# Shaping a minibinder for a mycobacterial winged helix-turn-helix protein

Our target is a winged helix-turn-helix domain-containing protein from Mycobacteriaceae, possibly just one domain of it. The site spans helices and neighbouring loops, mixing hydrophobic side chains with acidic residues and arginines.

Here is the target: MSETALTRLAANAALYRVQKRELDRAIYQAATDSGLTHTQISDIVGVYSVPAVQRILRRFTDDPSQLEQAPAEIIDRHVAGLIDGDEMMNQLLNRQYSFGAPASVGGVATDAYKAGSWDDIEIAFCKGQLGEAEFRQLATRHLRRRVSVPASRRHEPLS

And here is our starting binder, 64 residues long: SSEELRQAYMKLFEFGIEVMKEKGWTKEEMEEFLKPDNPELKRLFSELDLKEGFEFFKKYMASQ

This is the structural model for those sequences.
């Protein structure tokens, strides 16, 4: 009983996050592709003020990668019951990932951290949204793409 | 939660060792690649203390 209630709450929260992301992208499309004013968008949406619309649009202008579906969104669709586990894994396995790294300016590392999309997979595993078998499958697929030929096997001339 | 994230990245590091073994890397090749000052590791294991990862590798290989 309490586990069913917790599952339902998690599903509702995931659904809210999915739909908010979809709405934010629709707002961006309305402004850029359809030419609607920020006031028109605010009136149609009914739950965002004009300043809120402007903040959403600036976020996408500042970071266009947010227009793409993040791994956390794919996982949220599964938690919400919109896709099954096989479809979730197919989508997660068939995308590229970036890793977080210290930000650099002119070759000099800074204190800033630039998050990567792989962080979503690690967090989902920590939350129990991905099991160990799923995490292993994703990790090994990604690592097989990244592990290079060892330096000892590169063809180097003897001098 | 910070510790939980670090442990998840340690698991990723362990899987990396398994992948290198599957690809036929020798212990010596893995050891050279996993040295903490290798810049390729920062691209793979952003949340992991690379010295800790190298010490884990040495213990892991000794237990094989």
């Amino acid at each position: 009983m309490s586990e069913t209630a917790l599952t339902r709450l998690a599903a509702n929260a995931a659904l809210y996050r999915v739909q908010k992301r979809e709405l934010d992208r629709a707002i961006y499309q309305a402004a850029t592709d359809s030419g609607l004013t920020h006031t028109q968008i605010s009136d149609i949406v009914g739950v965002y003020s004009v300043p809120a619309v402007q903040r959403i649009l600036r976020r996408f202008t500042d970071d266009p990668s947010q227009l793409e579906q993040a791994p956390a969104e794919i996982i949220d669709r599964h938690v919400a019951g919109l896709i099954d586990g096989d479809e979730m894994m197919n989508q997660l396995l068939n995308r590229q990932y970036s890793f977080g790294a210290p930000a650099s300016v002119g070759g000099v590392a800074t204190d800033a951290y630039k998050a990567g999309s792989w962080d979503d997979i690690e967090i989902a595993f920590c939350k129990g949204q991905l099991g160990e078998a799923e995490f292993r499958q994703l990790a090994t697929r990604h690592l097989r793409r990244r592990v290079s030929v060892p330096a000892s096997r590169r063809h180097e001339p003897l001098s | 939660s910070s510790e939980e994230l670090r442990q998840a990245y340690m698991k990723l590091f362990e899987f990396g060792i398994e992948v290198m073994k599957e690809k036929g890397w020798t212990k010596e090749e893995m050891e050279e690649f996993l040295k903490p000052d290798n810049p390729e590791l920062k691209r793979l294991f952003s949340e992991l203390d690379l010295k800790e990862g190298f010490e884990f590798f040495k213990k892991y290989m000794a237990s094989q």

All the structures and binding outcomes here come from computation, with no experiment behind them. We compare each mutant with the parent sequence, meaning the best design so far, and every substitution is in the binder.

## Phe15Ile/Arg43Lys

We begin in the binder's first helix, where Phe15 lies against target Phe135, Arg136 and Ala139. Arg43, in the third helix, grazes target Phe99 and Arg146. This mutant is predicted to bind more tightly and becomes the parent sequence. Ile15 keeps the old partners and adds target Thr140 and Leu143, while Lys43 stays peripheral. The branched side chain may fit this helical surface better, though we cannot separate the substitutions.

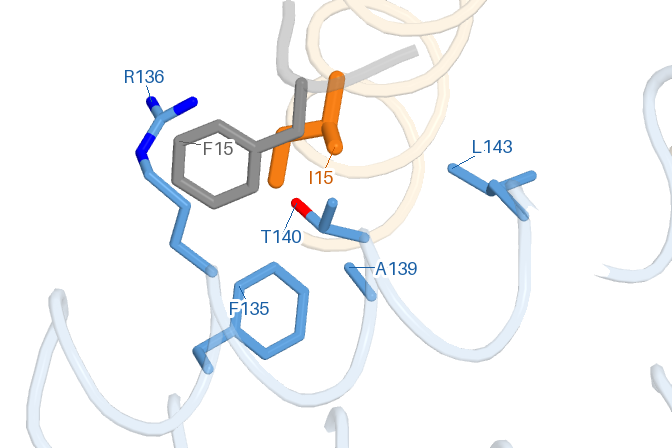
Phe15Ile beside target Phe135, Arg136, Ala139, Thr140 and Leu143, with the old side chain gray, the new one orange and target residues blue. These views use one predicted model apiece and draw its polar contacts as dashes; only those that persist from model to model count as bonds in the text.

## Gly16Met/Leu44Asp

Gly16, in the first helix, just brushes target Leu143, and Leu44, in the third, rests on target Arg146. The mutant is predicted to bind more weakly, so we set it aside. Met16 now leans on Leu143, and Asp44 meets target Phe99 and forms a salt bridge with Arg146. But binder Tyr9 and Leu12 lose contacts, suggesting that the first helix is disturbed.

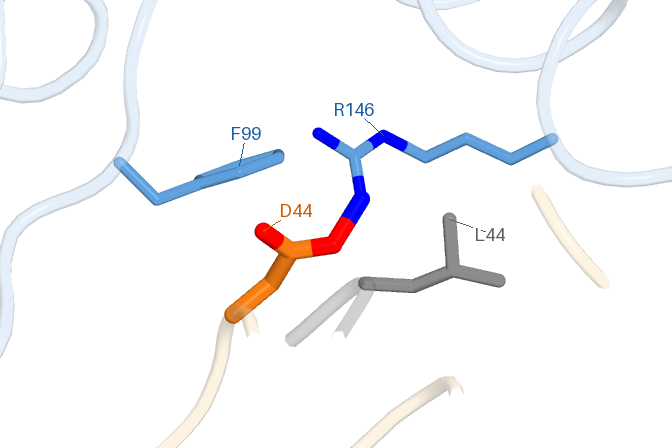
Leu44Asp with target Phe99 and Arg146.

## Thr26Ile/Glu29Ile

Loop residue Thr26 skims target Arg153. Glu29, in the second helix, forms a salt bridge with that arginine, hydrogen-bonds to target Ser152 and touches Pro150. With both replaced, the binder is predicted to bind far more weakly, and it cannot be placed reliably on the target. Isoleucine cannot make glutamate's polar interactions, a plausible cause, although Thr26Ile may contribute.

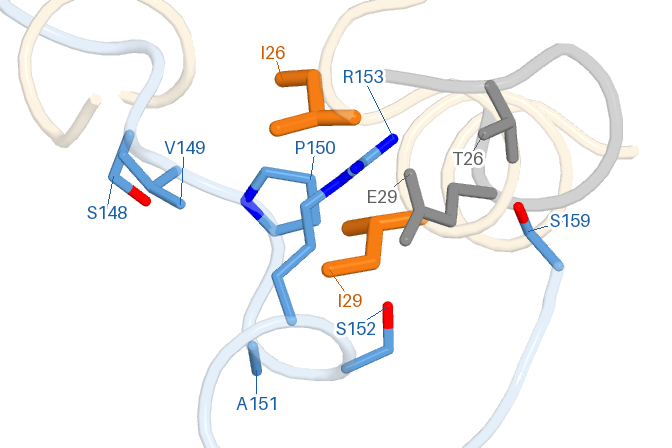
Thr26Ile/Glu29Ile laid onto the parent's pose, near target Pro150, Ser152 and Arg153.

## Leu12Ile/Leu44Gly

Leu12 sits in the first helix among target Trp118, Ala139 and Leu143, while Leu44 contacts target Arg146. This pair is predicted to bind more weakly. Ile12 keeps Leu143 but otherwise turns to target Glu122 and Phe135, and Gly44 hardly reaches the target. Binder Tyr9, Ile15 and Val19 lose contacts, though others form elsewhere. Glycine's missing side chain and poor helix propensity could both matter.

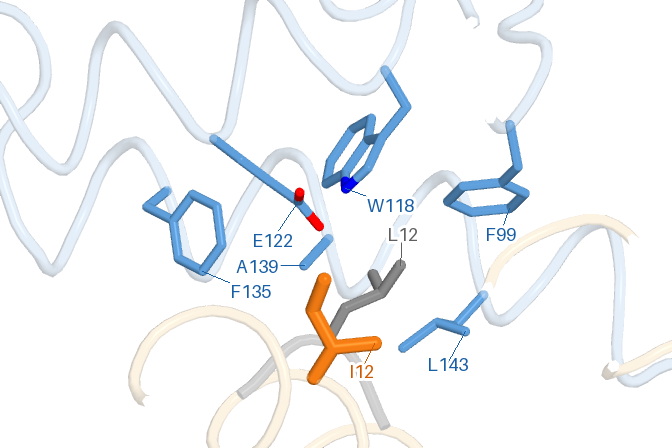
Leu12Ile among target Trp118, Glu122, Phe135, Ala139 and Leu143.

## Lys11Trp

Now take Lys11, in the first helix. It touches target Phe125 and Phe135 and pairs with Glu132, but lies near the target's positively charged Arg136. The tryptophan mutant is predicted to bind more tightly, and we carry it forward. Its ring spreads across those same residues, and binder Glu14 gains a salt bridge to Arg136. Broader packing and relief of repulsion probably outweigh the lost ion pair.

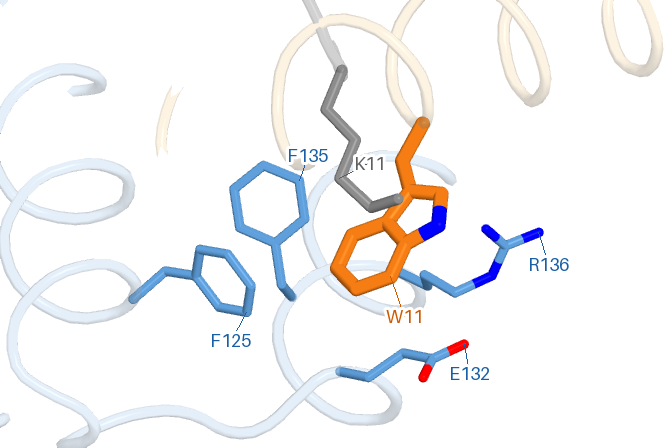
Lys11Trp against target Phe125, Glu132, Phe135 and Arg136.

## Glu47Lys

In the parent sequence, loop residue Glu47 has no lasting contact with the target. Reverse its charge, and predicted binding is essentially unchanged, so the parent stays. Lys47 does reach target Tyr113 and forms salt bridges with Asp119 and Glu122, while binder Glu4 leaves target Cys126. The new ion pairs may only just repay the cost of shedding water.

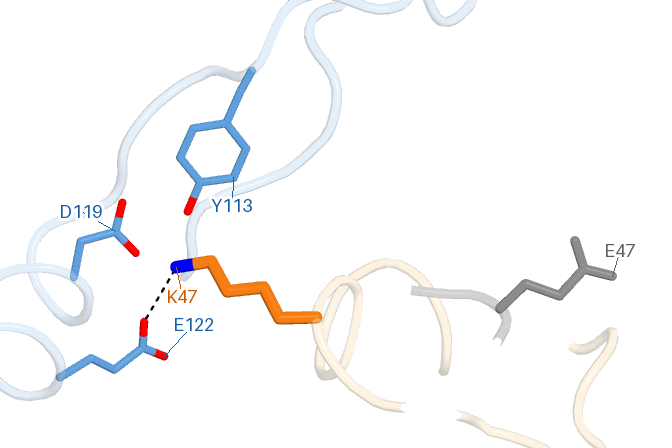
Glu47Lys near target Tyr113, Asp119 and Glu122, with the old binder laid onto the new pose.

## Glu14Asp/Ile15Val

Here we shorten two first-helix neighbours: Glu14, which pairs with target Arg136, and Ile15, which covers target Arg136, Ala139, Thr140 and Leu143. The mutant is predicted to bind far more weakly. No dependable pose emerges, so contacts cannot tell us why. Shorter reach is one possibility, and both new residues also favor helices less.

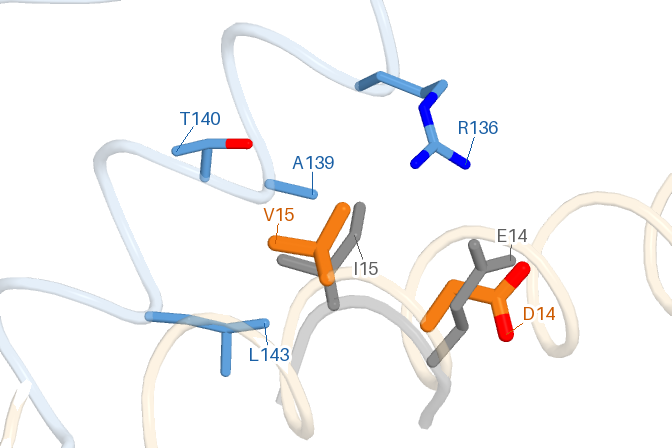
Glu14Asp/Ile15Val with target Arg136, Ala139, Thr140 and Leu143.

## Glu22Tyr

Late in the first helix, Glu22 makes a salt bridge with target Arg144. With tyrosine there, the binder is predicted to bind much more weakly. The neutral ring makes only glancing contact with the arginine. Because this substitution comes alone, we have good grounds to infer that the charge pairing matters.

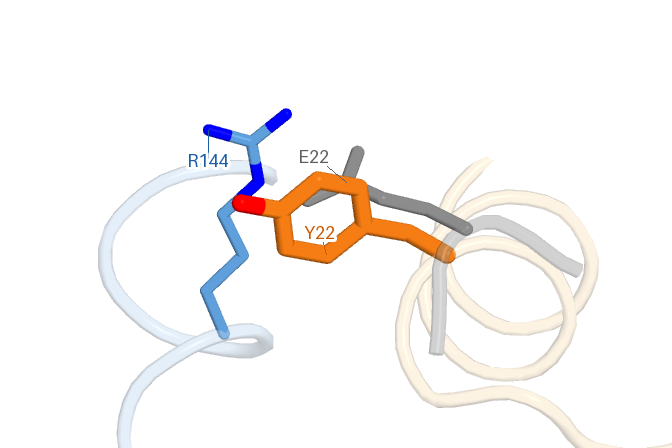
Glu22Tyr beside target Arg144.

## Glu4Leu/Ile15Lys/Glu29Trp

Glu4, early in the first helix, touches target Phe125 and Cys126. Ile15 covers the patch around target Ala139, and Glu29 engages target Pro150 and Arg153. This mutant is predicted to bind far more weakly, and its placement is uncertain. Putting a charge on a largely nonpolar patch, or losing the Arg153 salt bridge, could be responsible.

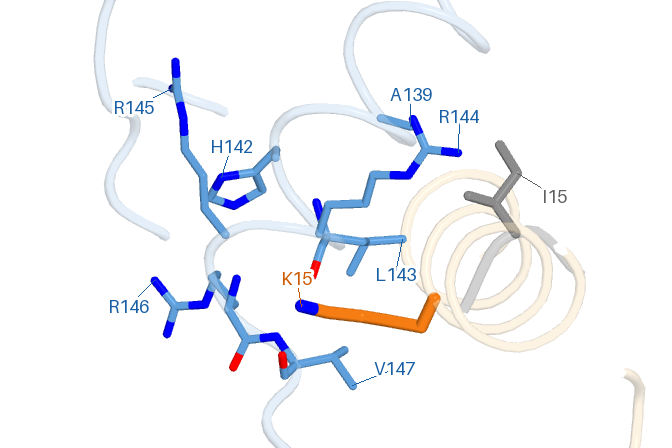
Ile15Lys laid onto the parent's pose, near target Ala139, His142, Leu143 and Arg144.

## Ser1Asp/Gly24Asn

At the binder's tip, Ser1 scarcely reaches target Cys126. Gly24, in the loop after the first helix, hydrogen-bonds through its backbone to target Arg153. The prediction is that this mutant binds more weakly. Asn24 retains the bond and Asp1 finds no stable partner, while binder Trp11 loses target Phe125 and Phe135. That distant loss may matter, but the local contacts do not explain it.

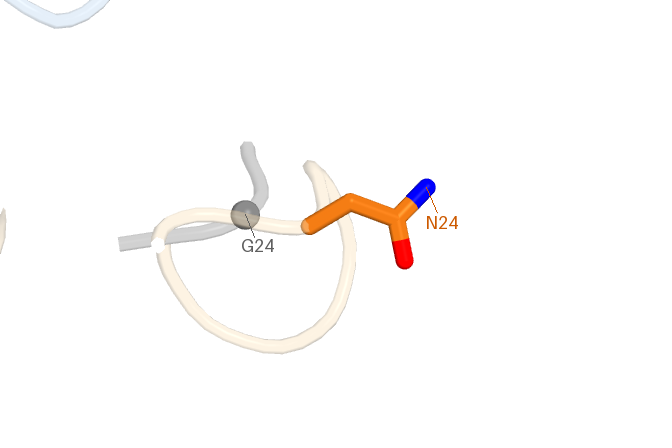
Gly24Asn, with no target residue near enough to be drawn.

## Ala8Met/Glu47Lys

Ala8 faces target Phe125 and Phe135 from the first helix, and Glu47 still lacks a steady partner. Changing both gives a mutant predicted to bind more tightly, our new parent sequence. Met8 keeps the aromatic contacts and extends to target Glu122 and Cys126, while Lys47 pairs with target Asp119 and Glu122. Since Glu47Lys alone is neutral, fuller packing by methionine likely makes the difference, perhaps in cooperation with the lysine.

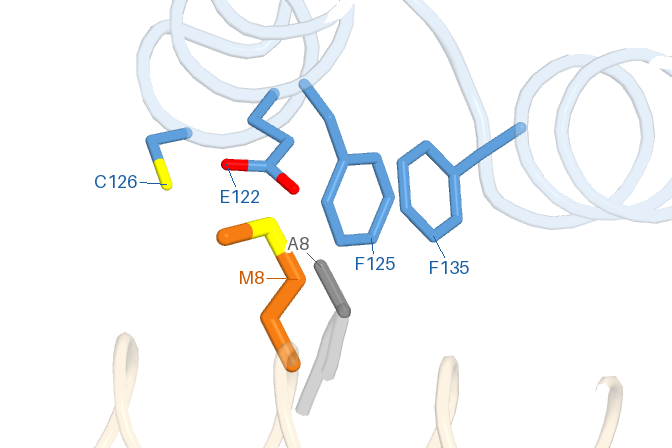
Ala8Met among target Glu122, Phe125, Cys126 and Phe135.

## Met8Ala/Ser46Pro

What if we withdraw Met8 from target Glu122, Phe125, Cys126 and Phe135, and also put proline at Ser46, a loop residue without steady contacts? The mutant is predicted to bind about as tightly, and we keep the parent. Ala8 holds only Phe125, but Pro46 settles against target Phe99 and Gly100. A gain in the loop may offset a loss on the helix.

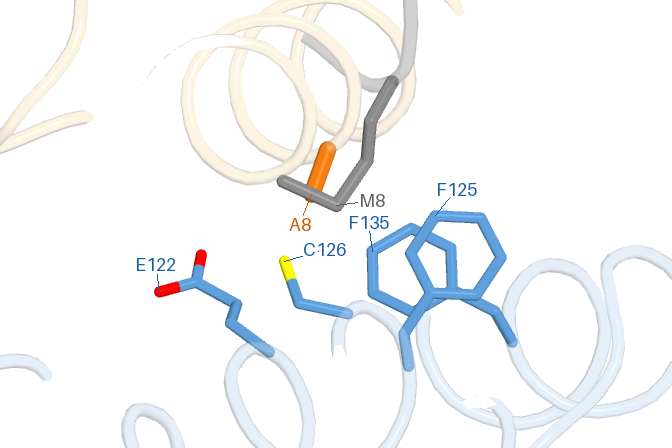
Met8Ala with target Glu122, Phe125, Cys126 and Phe135.

## Met8Tyr/Leu12Trp/Lys47Arg

Next we enlarge Met8, beside target Phe125 and Phe135; Leu12, on target Ala139 and Leu143; and Lys47, paired with target Asp119 and Glu122. The result is predicted to bind far more weakly. Yet Tyr8 hydrogen-bonds to target Trp118 and Glu122, Trp12 reaches a broad patch including target Phe99 and His142, and Arg47 keeps the salt bridges. These contacts do not account for the drop, though two large rings might crowd the interface.

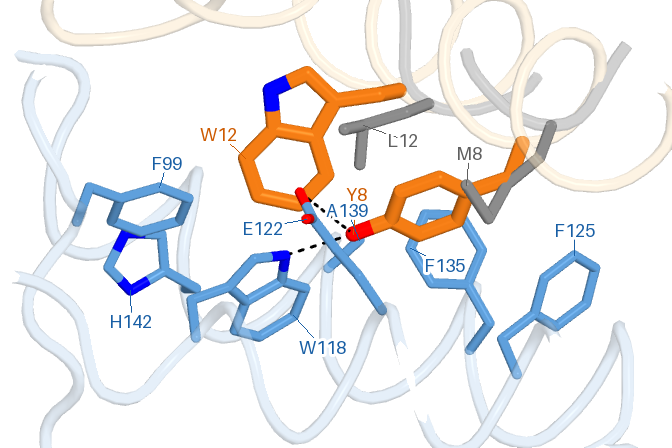
Met8Tyr/Leu12Trp among target Phe99, Trp118, Glu122, Phe125, Phe135 and His142.

## Trp25Ser/Lys43Val

Loop residue Trp25 lies across target Val147, Val149 and Pro150 and hydrogen-bonds to the backbone of Ser148. Lys43 only skirts target Arg146. This mutant is predicted to bind much more weakly. Ser25 makes faint contact with target Pro150 and Arg153, and Val43 remains marginal. Losing tryptophan's cover over the hydrophobic loop seems the likelier cause.

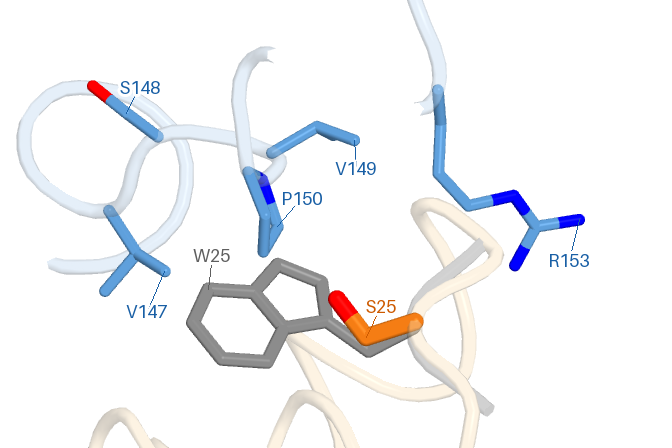
Trp25Ser beside target Val147, Ser148, Val149, Pro150 and Arg153.

## Trp11Glu/Trp25Tyr/Leu44Phe

Trp25 again starts on that target loop, with Trp11 over target Phe125, Glu132, Phe135 and Arg136, and Leu44 against target Leu143 and Arg146. Replace all three, and the binder is predicted to bind far more weakly. Glu11 pairs with Arg136 and Phe44 finds a wider patch, but Tyr25 keeps only target Val147 and loses the backbone hydrogen bond. Tyrosine may be too small, although the other substitutions could share the blame.

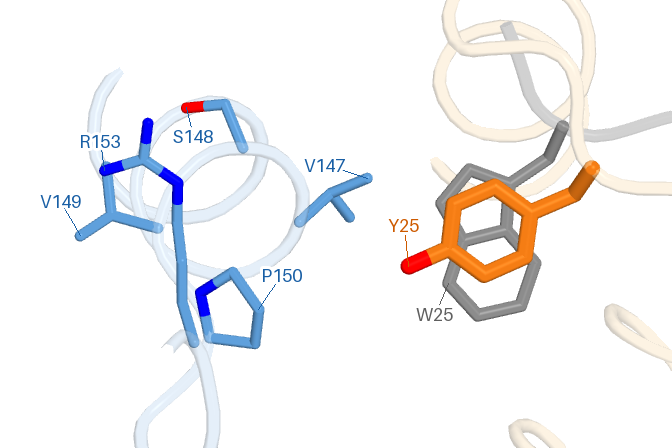
Trp25Tyr with target Val147, Ser148, Val149, Pro150 and Arg153.

## Leu5Ile/Ile15Arg

Back in the first helix, Leu5 lightly touches target Cys126, and Ile15 covers target Arg136, Ala139, Thr140 and Leu143. Predicted binding is about the same for this mutant, so the parent stands. Arg15 gives up that packing and approaches the like charge of target Arg144, while Ile5 engages target Glu122, Phe125, Cys126 and Phe135. Binder Met8 changes partners too, so the helix may compensate by shifting.

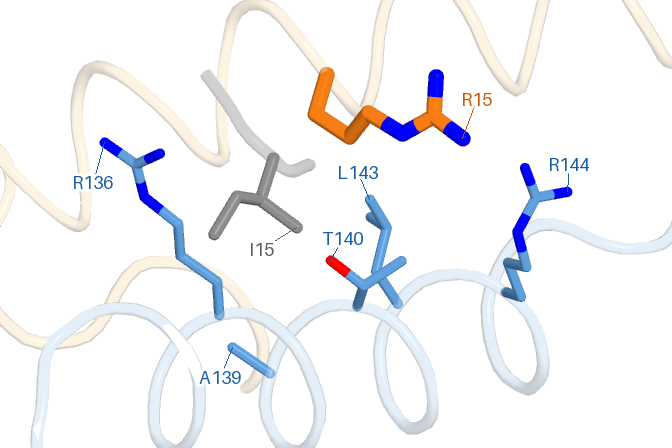
Ile15Arg near target Arg136, Ala139, Thr140, Leu143 and Arg144.

## Trp11Lys

Now we return Trp11, which spans target Phe125, Glu132, Phe135 and Arg136, to lysine. The mutant is predicted to bind about as tightly and is not carried forward. Lys11 keeps Phe135 and restores the Glu132 salt bridge. Tryptophan's earlier advantage seems to depend on context, perhaps because binder Met8 now supplies packing nearby.

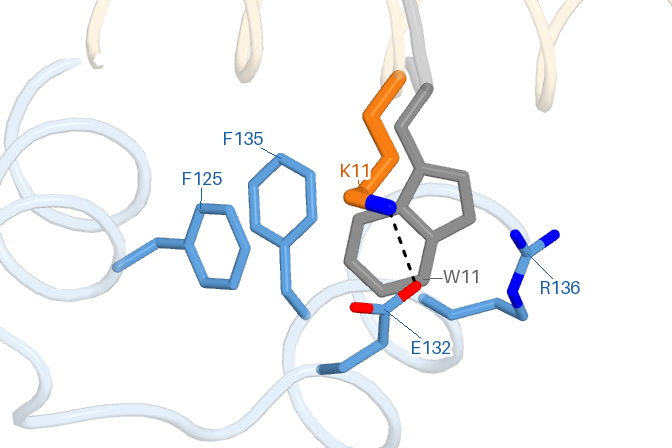
Trp11Lys against target Phe125, Glu132, Phe135 and Arg136.

## Trp11Lys/Leu12Lys/Ser46Pro

We take Trp11 off the same patch, and also change Leu12, on target Ala139 and Leu143, and the unengaged Ser46. This mutant is predicted to bind more tightly, and we keep all three substitutions. Lys11 pairs with target Glu132, and Lys12 lies along target Trp118 and Leu143, presumably using its hydrocarbon stem. Pro46 meets target Gly100 and Ala101, with a hydrogen bond between its backbone and that of Ala103. Proline may steady the loop, but no mutant isolates its contribution or that of Lys12.

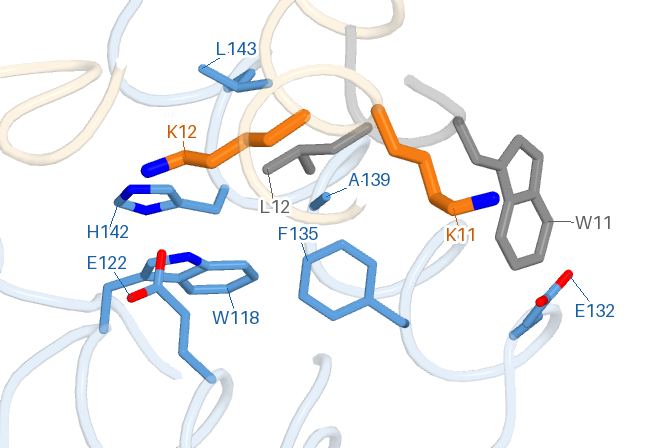
Trp11Lys/Leu12Lys among target Trp118, Glu122, Glu132, Phe135 and Leu143.

## The resulting design and what the target wants

That mutant is our best overall: SSEELRQMYMKKFEIGIEVMKEKGWTKEEMEEFLKPDNPELKKLFPKLDLKEGFEFFKKYMASQ

It differs from the start by Ala8Met/Leu12Lys/Phe15Ile/Arg43Lys/Ser46Pro/Glu47Lys. It is predicted to bind far more tightly than the start, with a confidently modelled interface.

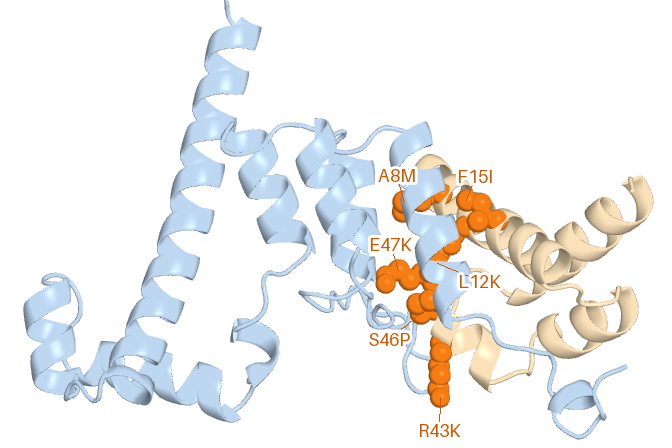
The whole final complex, with the target pale blue, the binder pale orange and side chains that differ from the start as orange spheres.

So what do the predictions favor? Along the binder's first helix, they favor medium-sized hydrophobic side chains: Met8 against target Phe125 and Phe135, and Ile15 and Val19 around target Leu143. Position 11 accepts lysine or tryptophan once Met8 is present, and position 12 accommodates leucine or, in the final combination, lysine.

Around that core, they favor complementary charges. Binder Glu18, Glu22 and Glu29 meet target Arg136, Arg144 and Arg153 respectively, with the clearest evidence for Glu22, while binder Lys11 and Lys47 face the target's acids. In the loops, they favor Trp25 over target Val147 to Pro150, and Pro46 beside target Gly100 and Ala101. Leu44 adds hydrophobic contact from the third helix.

They argue against giving up the acid at position 22. Less directly, since these substitutions come in groups, they also argue against replacing Glu29 or Leu44, shrinking Trp25, shortening positions 14 and 15 together, and putting large rings at both 8 and 12.